Mutating a Minibinder Against a Nucleotidyl-Binding Protein

The target is a nucleotidyl-binding protein, or possibly one domain of it. Its site combines a largely hydrophobic patch on helices with loops that offer charged side chains and exposed backbone.

Target sequence: MSGIAFSKINLANLIDHHIALLERFGIKDEVPFSLIFFSLEDREEMDSLEMFQRILRRTDAIFNHSNHYVVMLTGTDWNGATEVLSGIQNFLDQEPFDNVVTYPDDGTDSKTLLHKLRELVEENCNITTDLLK

Starting binder, 80 residues: DEFDELDALDDRLNVALVKLRVYGPRSETIRRYYVAIIQKRLAEVERVKARAEARGTEEGMLVAIRASNVAGAHRSALNN

In silico complex, binder last:
């Protein structure tokens, strides 16, 4: 229906596959995507995955482990991604840290992108998550 | 409902964006026409967002985030 939930073990592969498709269709320099991170720390374990799927488009992907979430926003640059993340953080009554990385500016493969996101999350939130290994 | 309204706007925005990218390089008049349509549709998305926020409910907040997602993606596309 809305955003698609994937297993965390497929996060890197989905990113690399998406980049390969952008290259295949000759649009890798024209169409960015962003990865955002948020945590449900104090509000965990409601029907939160389905709720967050509703705010995503069917071309977006969501990954969940415990109370941690990573979302891949296709066709979306840093400005668009920070607006979405800020909306989620406001919904969760959380501080507006910009845990956002964007292809291609922050990296051109899954390893680079995920490493940068992990560093941001650790630095901004003091969180170490299995989603970003 | 409002999620359906946003889906319809997203679909119209996607169509206009394809037209812009295919025909815009060939004609400045057509480029300006579709940029204006996209901007008008984005204003409609922002009105849905504002109306949903004004309700002050959990459901309204989710609609507003979905609206931000739609708007952000299409603004990103206009920046290219």
């Amino acid at each position: 229906m809305s955003g698609i939930a994937f297993s965390k073990i497929n996060l890197a592969n989905l990113i690399d596959h998406h980049i390969a498709l952008l290259e295949r269709f000759g649009i890798k320099d024209e169409v960015p995507f962003s990865l955002i991170f948020f945590s449900l720390e104090d509000r965990e374990e409601m029907d939160s995955l389905e709720m967050f799927q509703r705010i995503l488009r069917r071309t977006d992907a969501i990954f969940n482990h415990s109370n941690h979430y990573v979302v891949m926003l296709t066709g979306t640059d840093w400005n668009g991604a920070t607006e979405v993340l800020s909306g989620i953080q406001n919904f969760l009554d959380q501080e507006p840290f910009d845990n956002v990385v964007t292809y291609p500016d922050d990296g051109t493969d899954s390893k680079t992108l995920l490493h940068k996101l992990r560093e941001l999350v650790e630095e901004n939130c003091n969180i170490t998550t299995d989603l970003l290994k | 409902d409002e999620f359906d309204e946003l889906d319809a706007l997203d679909d119209r925005l996607n169509v206009a964006l394809v037209k812009l990218r295919v025909y815009g390089p060939r004609s400045e008049t057509i480029r300006r026409y579709y940029v204006a349509i996209i901007q008008k549709r984005l204003a409609e998305v922002e009105r849905v967002k504002a109306r949903a926020e004004a309700r002050g409910t959990e459901e309204g907040m989710l609609v507003a985030i979905r609206a931000s997602n739609v708007a952000g993606a299409h603004r990103s596309a206009l920046n290219n």

The binder meets the site mainly through its third helix, with some contact from its first. Every mutation is in the binder, and each variant is built on and compared with the running best, initially the starting design. All structures and effects on binding here are computed, and none has been checked by experiment.

Variant 1. What happens with E46P in helix 2 and E58Y in helix 3? Prediction: the pair is strongly disfavored by the calculation. Binder E46 originally sits near the like-charged target E83, and binder E58 rests against target F91. The variant has no reliable bound arrangement. Proline lacks the backbone NH that a helix needs, so damage to helix 2 plausibly outweighs any relief of repulsion, though the tyrosine may share the blame.

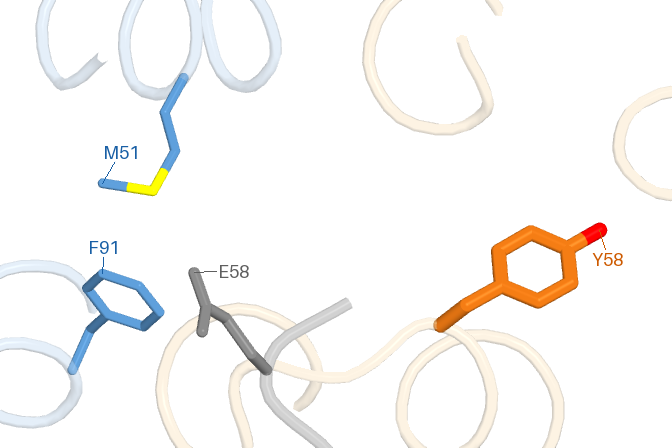
E58Y near target M51 and F91, overlaid on the earlier pose, with the old side chain gray, the new one orange and target residues blue. These views use one predicted model apiece and draw its polar contacts as dashes; some don't hold up in repeat predictions, and the text doesn't count them.

Variant 2. How do L62I and A73V, both in helix 3, fare? Prediction: computed binding goes down. Isoleucine touches target M51, I55 and F91 just as leucine does. Valine turns a glancing contact with target R57 into packing, and binder N69 also reaches that arginine. These contacts do not explain the decline. Both new residues branch close to the backbone, which may suit the helix less well.

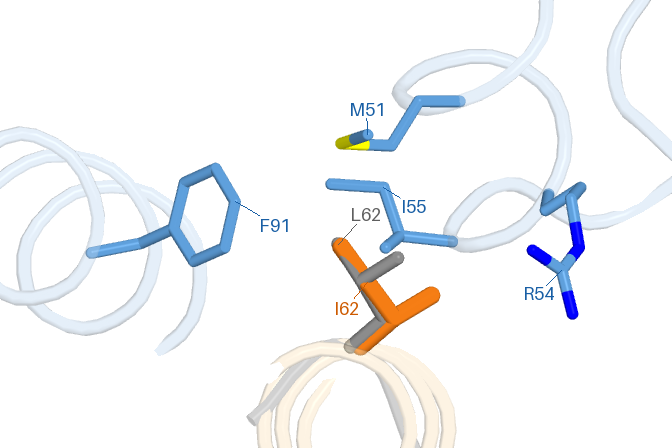
L62I beside target M51, R54, I55 and F91.

Variant 3. Does shortening an acid in helix 3 with E59D matter? Prediction: the mutation is expected to be harmless, without displacing the running best. Aspartate keeps the salt bridge that glutamate makes with target R54, presumably because the long, flexible arginine can adjust to either length.

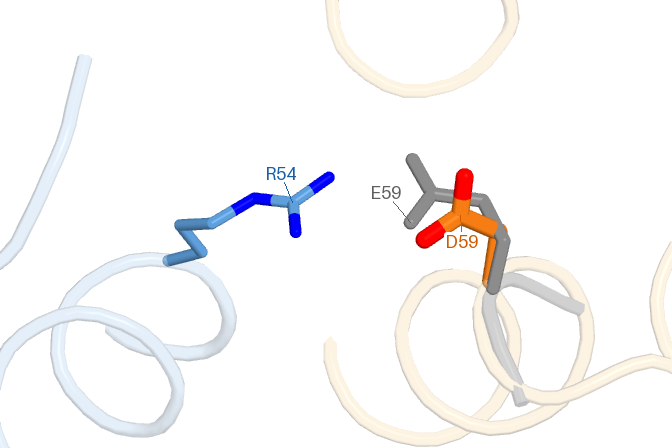
E59D beside target R54.

Variant 4. What about D1S at the binder's N-terminus with H74Y in helix 3? Prediction: the calculation favors the pair, and both enter the running best. Neither residue at binder position 1 has lasting contact with the target. Histidine only grazes target R57, whereas the longer tyrosine hydrogen-bonds to it, and binder N69 and V70 now pack against the same arginine. Enclosing it seems the likeliest source of the gain, although H74Y is not tried alone.

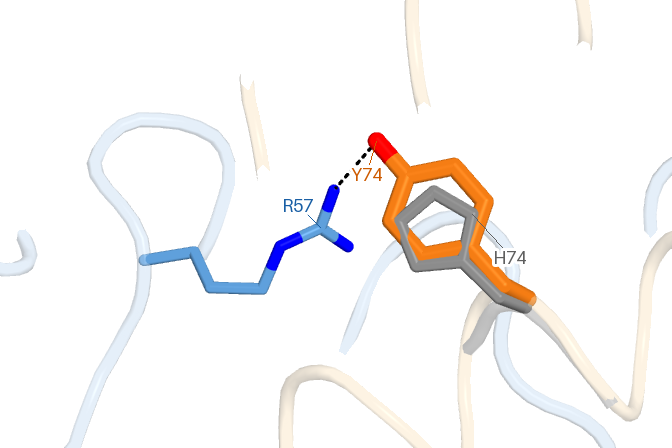
H74Y beside target R57.

Variant 5. What follows from R21K in helix 1 together with L62I and S76G in helix 3? Prediction: the combination is predicted to be harmful. Lysine loses the arginine's faint contact with target E30 and V31, while isoleucine keeps the leucine's partners. Binder S76 packs against target T76 and D77 and hydrogen-bonds to the latter's side chain and backbone; glycine merely brushes that aspartate. Binder N80 also stops packing against target E30. Losing the hydroxyl is a plausible cause, but L62I may contribute.

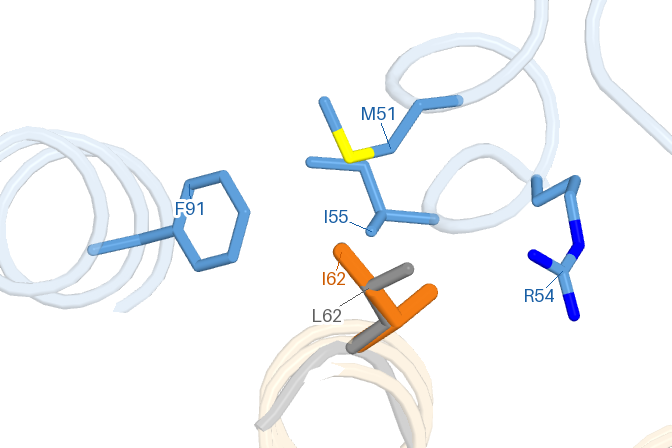
L62I among target M51, R54, I55 and F91.

Variant 6. What does R21K do alone? Prediction: computed binding is about unchanged, and the mutation is not kept. Arginine skims target E30 and V31, and lysine skims only V31. This peripheral swap preserves charge, which suggests that the previous decline comes from S76G, L62I or both.

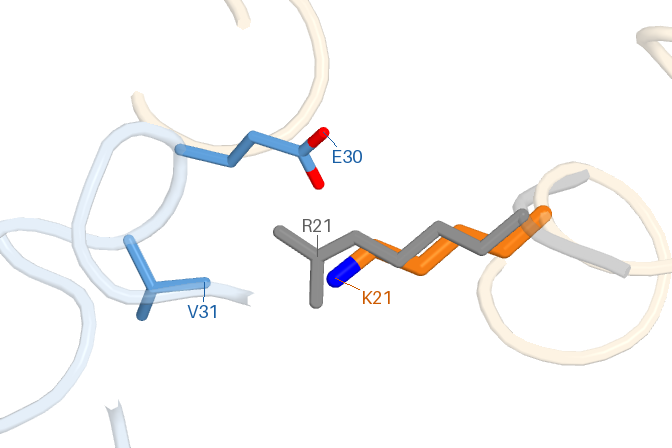
R21K near target E30 and V31.

Variant 7. How does helix 3 respond to E58A, L62K and I65Q? Prediction: computed binding falls steeply. In the running best, binder E58 lies against target F91, binder L62 against target M51, I55 and F91, and binder I65 against target I55, G87 and I88. The variant cannot be placed on the target with confidence. Burying a charge and an amide in this oily patch probably costs too much lost hydration, though the individual effects cannot be separated.

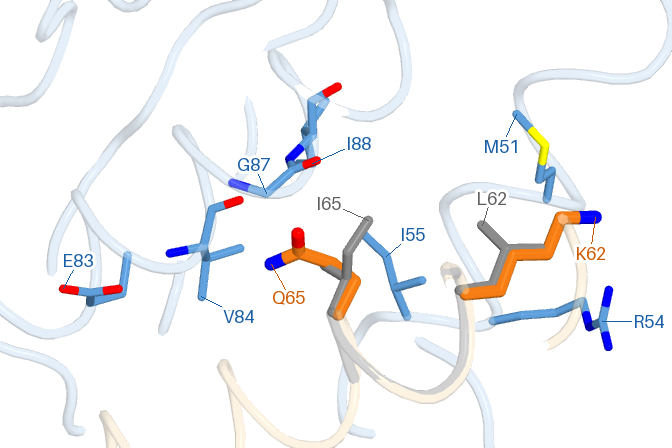
I65Q and L62K overlaid on the earlier pose, with target M51, R54, I55, E83, V84, G87 and I88.

Variant 8. What if F3S and D10K in helix 1 accompany N80S at the C-terminus? Prediction: the calculation strongly disfavors the set. Beforehand, binder F3 leans on target R54, binder D10 forms a salt bridge with target R57, and binder N80 touches target E30. Afterward, no dependable complex emerges. D10K would put a positive charge opposite an arginine, and the serines offer less packing surface; either could matter.

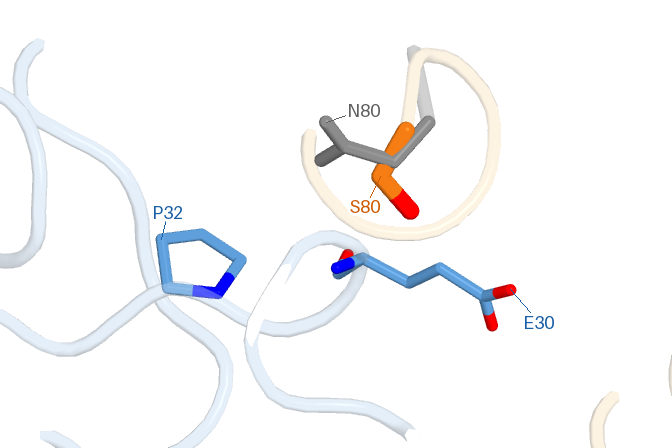
N80S overlaid on the earlier pose, near target E30 and P32.

Variant 9. Where do M61K, S68T and S76T, all in helix 3, lead? Prediction: computed binding goes up, and all three are carried forward. Lysine, like methionine, lies against target F91, presumably using its hydrocarbon stem. Binder S68 only grazes target V84, but threonine packs against target E83 and V84. At binder position 76, threonine retains the serine's packing and its hydrogen bonds to target D77 while adding target P32 and G75. The extra methyl groups appear to fill space without sacrificing hydroxyls, though no single mutation can be credited.

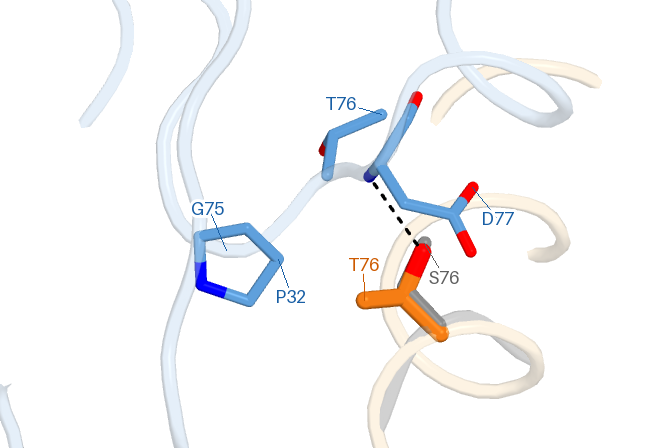
S76T among target P32, G75, T76 and D77.

Variant 10. How does E59D behave on this new running best? Prediction: it is again neutral in the calculation and is left behind. Both acids pair with target R54, so side-chain length still seems to matter little here.

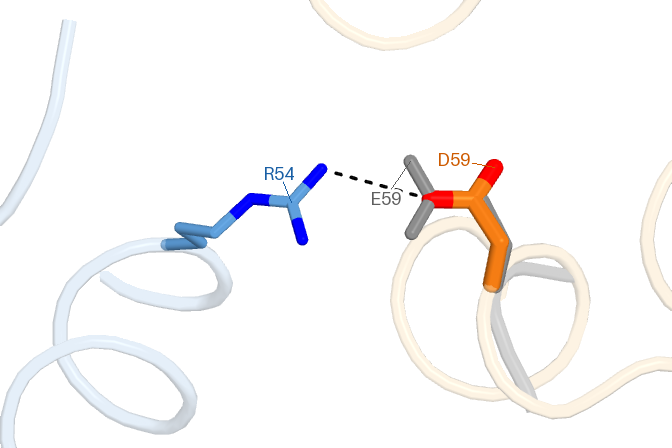
E59D opposite target R54.

Variant 11. What comes of E59M and N79S in helix 3 plus the terminal N80R? Prediction: the set is predicted to be harmless, and the running best stands. Methionine gives up the salt bridge and scarcely reaches target R54. Binder position 79 stays at the fringe of target D77. Binder R80 loses the asparagine's hydrogen bond to the backbone of target E30, but still packs there and adds target P32. The lost polar contacts seem dispensable, unless the new packing offsets them.

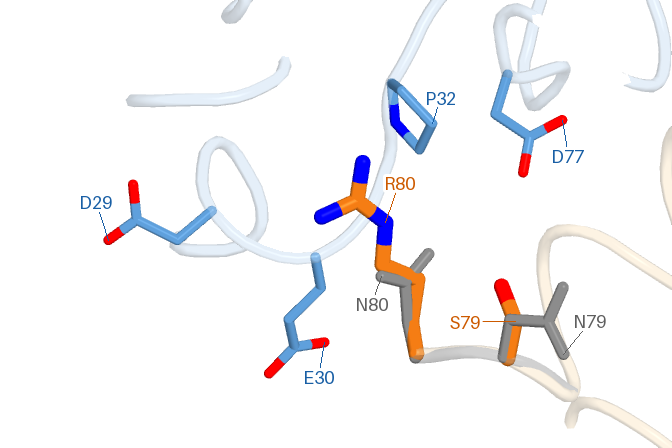
N80R and N79S near target D29, E30, P32 and D77.

Variant 12. What is the effect of K61L and I65F in helix 3? Prediction: computed binding drops sharply. Phenylalanine keeps the isoleucine's contacts with target I55, G87 and I88 and adds target F91. However, leucine loses the lysine's contact with that ring, and binder E58 and L62 lose theirs too. The bulky phenylalanine may be wedging its neighbors away, although K61L is not isolated. More hydrophobic surface need not mean a closer fit.

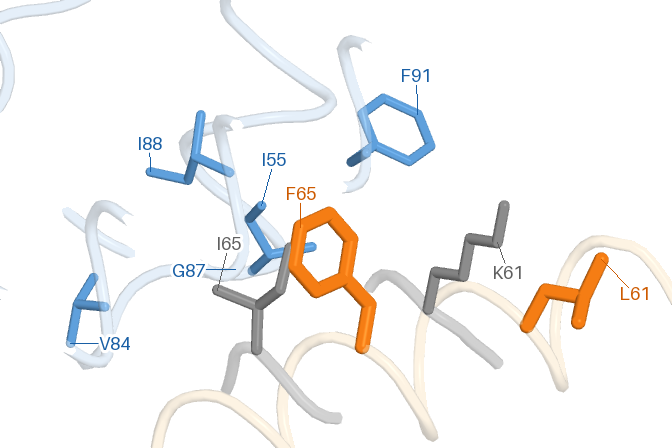
I65F and K61L with target I55, V84, G87, I88 and F91.

Variant 13. Does L13M in helix 1 make a difference? Prediction: computed binding holds about level, and leucine stays. Neither side chain engages the target steadily, and exchanging similarly sized hydrophobic residues probably disturbs the binder little.

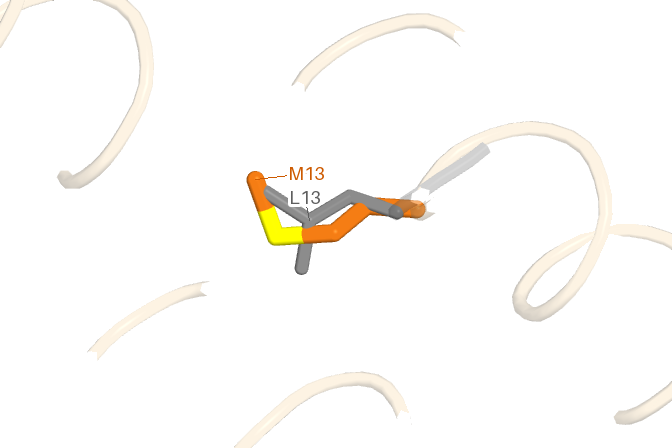
L13M, with no target residue near enough to draw.

Variant 14. And R26V, also in helix 1? Prediction: the mutation is predicted to be helpful and joins the running best. Neither arginine nor valine has a stable contact with the target, yet binder I65 now reaches target F91. The mutated residue's own contacts offer no explanation; an indirect effect on how the binder folds or sits is possible.

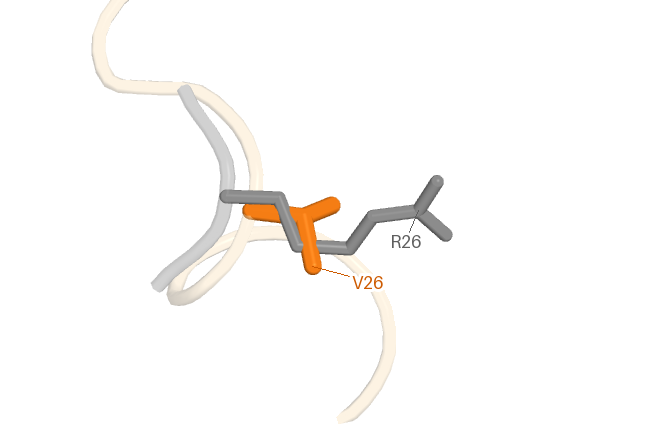
R26V, with no target residue near enough to draw.

Variant 15. What if helix 3 trades an acid for an amide and an amide for an acid, with E59Q and N69E? Prediction: the exchange is heavily disfavored by the calculation. Glutamine loses the salt bridge to target R54, a loss tolerated in variant 11. Binder N69 hydrogen-bonds to target D60 and the backbone of target I55. Glutamate makes neither bond and brings its negative charge close to target D60, while binder V70 and T76 lose packing. New contacts, including salt bridges from binder E69 to target R57 and binder R75 to target E83, do not compensate. N69E is the likelier cause, since a carboxylate cannot donate hydrogen bonds as an amide does.

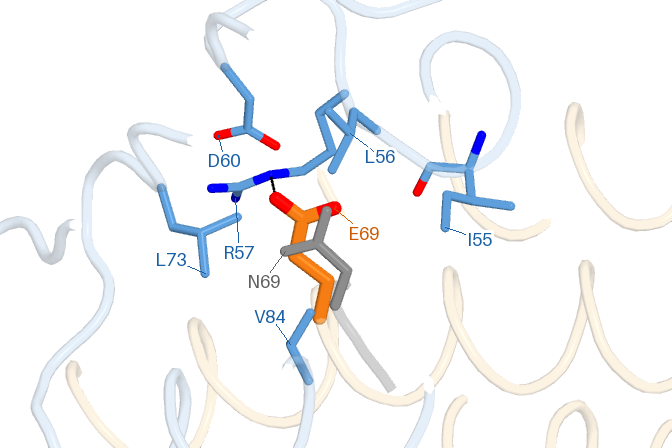
N69E among target I55, L56, R57, D60, L73 and V84.

Variant 16. What does lengthening an acid in helix 1 with D7E do? Prediction: the calculation is essentially indifferent, so aspartate remains. A hydrogen bond to the backbone of target M1 gives way to packing against that residue. Chain ends are often mobile, so perhaps neither contact counts for much.

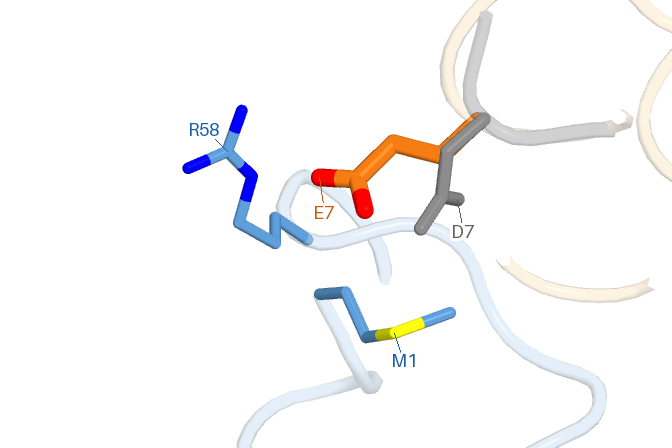
D7E near target M1 and R58.

Variant 17. How does T76R in the binder's helix 3 fare opposite target D77? Prediction: computed binding goes down. Threonine fits against target P32, G75, T76 and D77 and hydrogen-bonds to the aspartate. Arginine keeps only target P32 and forms no salt bridge, despite the nearby acid. Binder N80 loses its hydrogen bond to target E30, although binder R75 gains a salt bridge with target E83. This niche appears to suit a short hydroxyl-bearing side chain better than a long charged one.

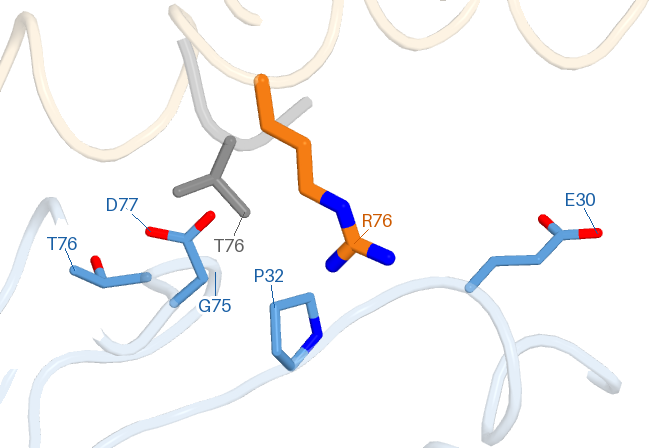
Binder T76R with target E30, P32, G75, T76 and D77.

Variant 18. What happens when R66Y puts a ring in the middle of helix 3? Prediction: the swap is predicted to be harmless but is not adopted. Arginine hydrogen-bonds to the backbone of target M1 and R54 and packs against target I55 and L56. Tyrosine loses those bonds, keeps the packing and adds target R57, which binder N69 relinquishes. The ring's broad surface may roughly repay the losses.

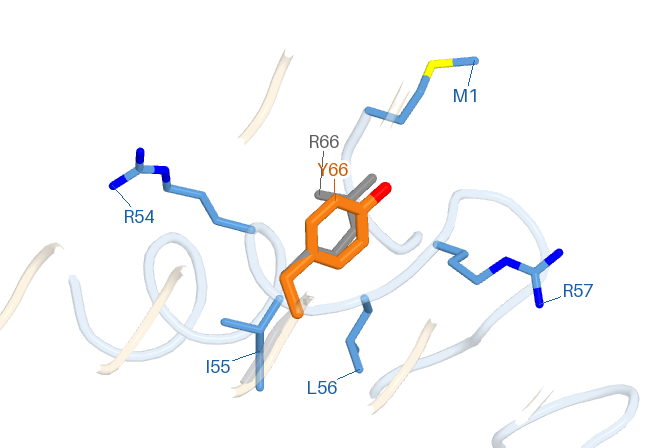
R66Y beside target M1, R54, I55, L56 and R57.

Variant 19. What results from F3I in helix 1 and N69Q in helix 3? Prediction: the pair is predicted to be very harmful. In the running best, binder F3 covers target R54, while binder N69 hydrogen-bonds to target I55 and D60 and nestles against target R57 and V84. The variant yields no trustworthy binding geometry. Glutamine keeps the amide but may carry it too far for those bonds; losing the aromatic ring could also contribute.

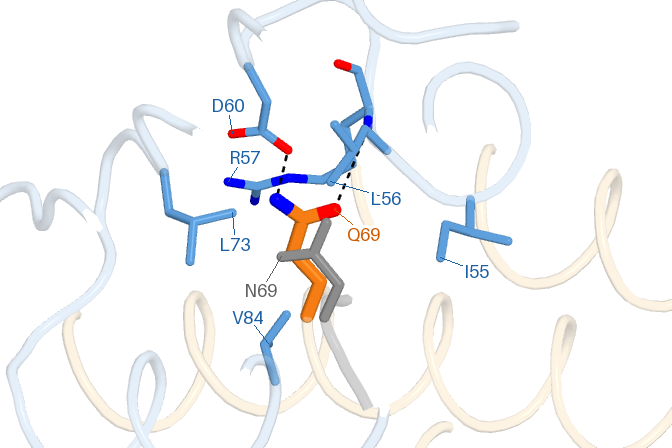
N69Q overlaid on the earlier pose, with target I55, L56, R57, D60, L73 and V84.

The overall best is variant 14, which carries D1S, R26V, M61K, S68T, H74Y and S76T. The calculation favors it strongly over the starting design, and its interface is modeled with confidence.

Final sequence: SEFDELDALDDRLNVALVKLRVYGPVSETIRRYYVAIIQKRLAEVERVKARAEARGTEEGKLVAIRATNVAGAYRTALNN

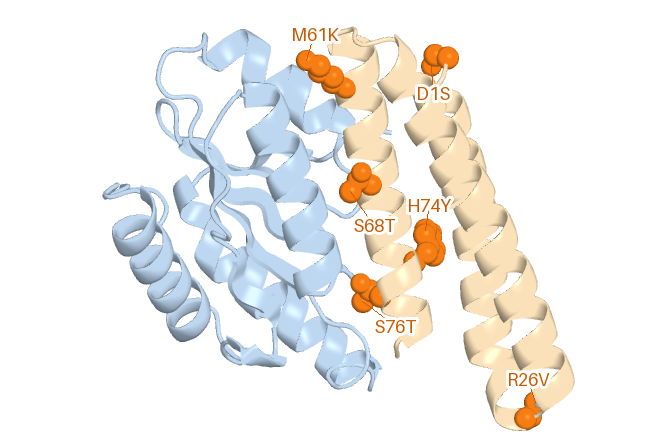
The final complex, with the target pale blue, the binder pale orange and side chains that differ from the start as orange spheres.

What, then, does this target want? The predictions favor a helix that lays moderately sized aliphatic side chains, binder L62 and I65, on the patch formed by target M51, I55, I88 and F91. Further along, they favor short polar residues: asparagine at binder position 69 for target D60 and the I55 backbone, and threonine at binder position 76 for the loop around target D77. The favored design also packs binder T68 against target E83 and V84, and surrounds target R57 with an acid, a small hydrophobe and a tyrosine, binder D10, V70 and Y74. Binder positions 7, 13, 21, 59, 66, 79 and 80 tolerate at least some substitution, while valine at binder position 26 is favored without touching the target.

The predictions argue directly against arginine at binder position 76. With less certainty, because these mutations come in groups, they also discourage proline in helix 2, isoleucine at binder position 62, polar residues at 62 and 65, a bulky ring at 65, a longer or acidic residue at 69, glycine at 76, a positive charge at 10 and loss of the ring at 3.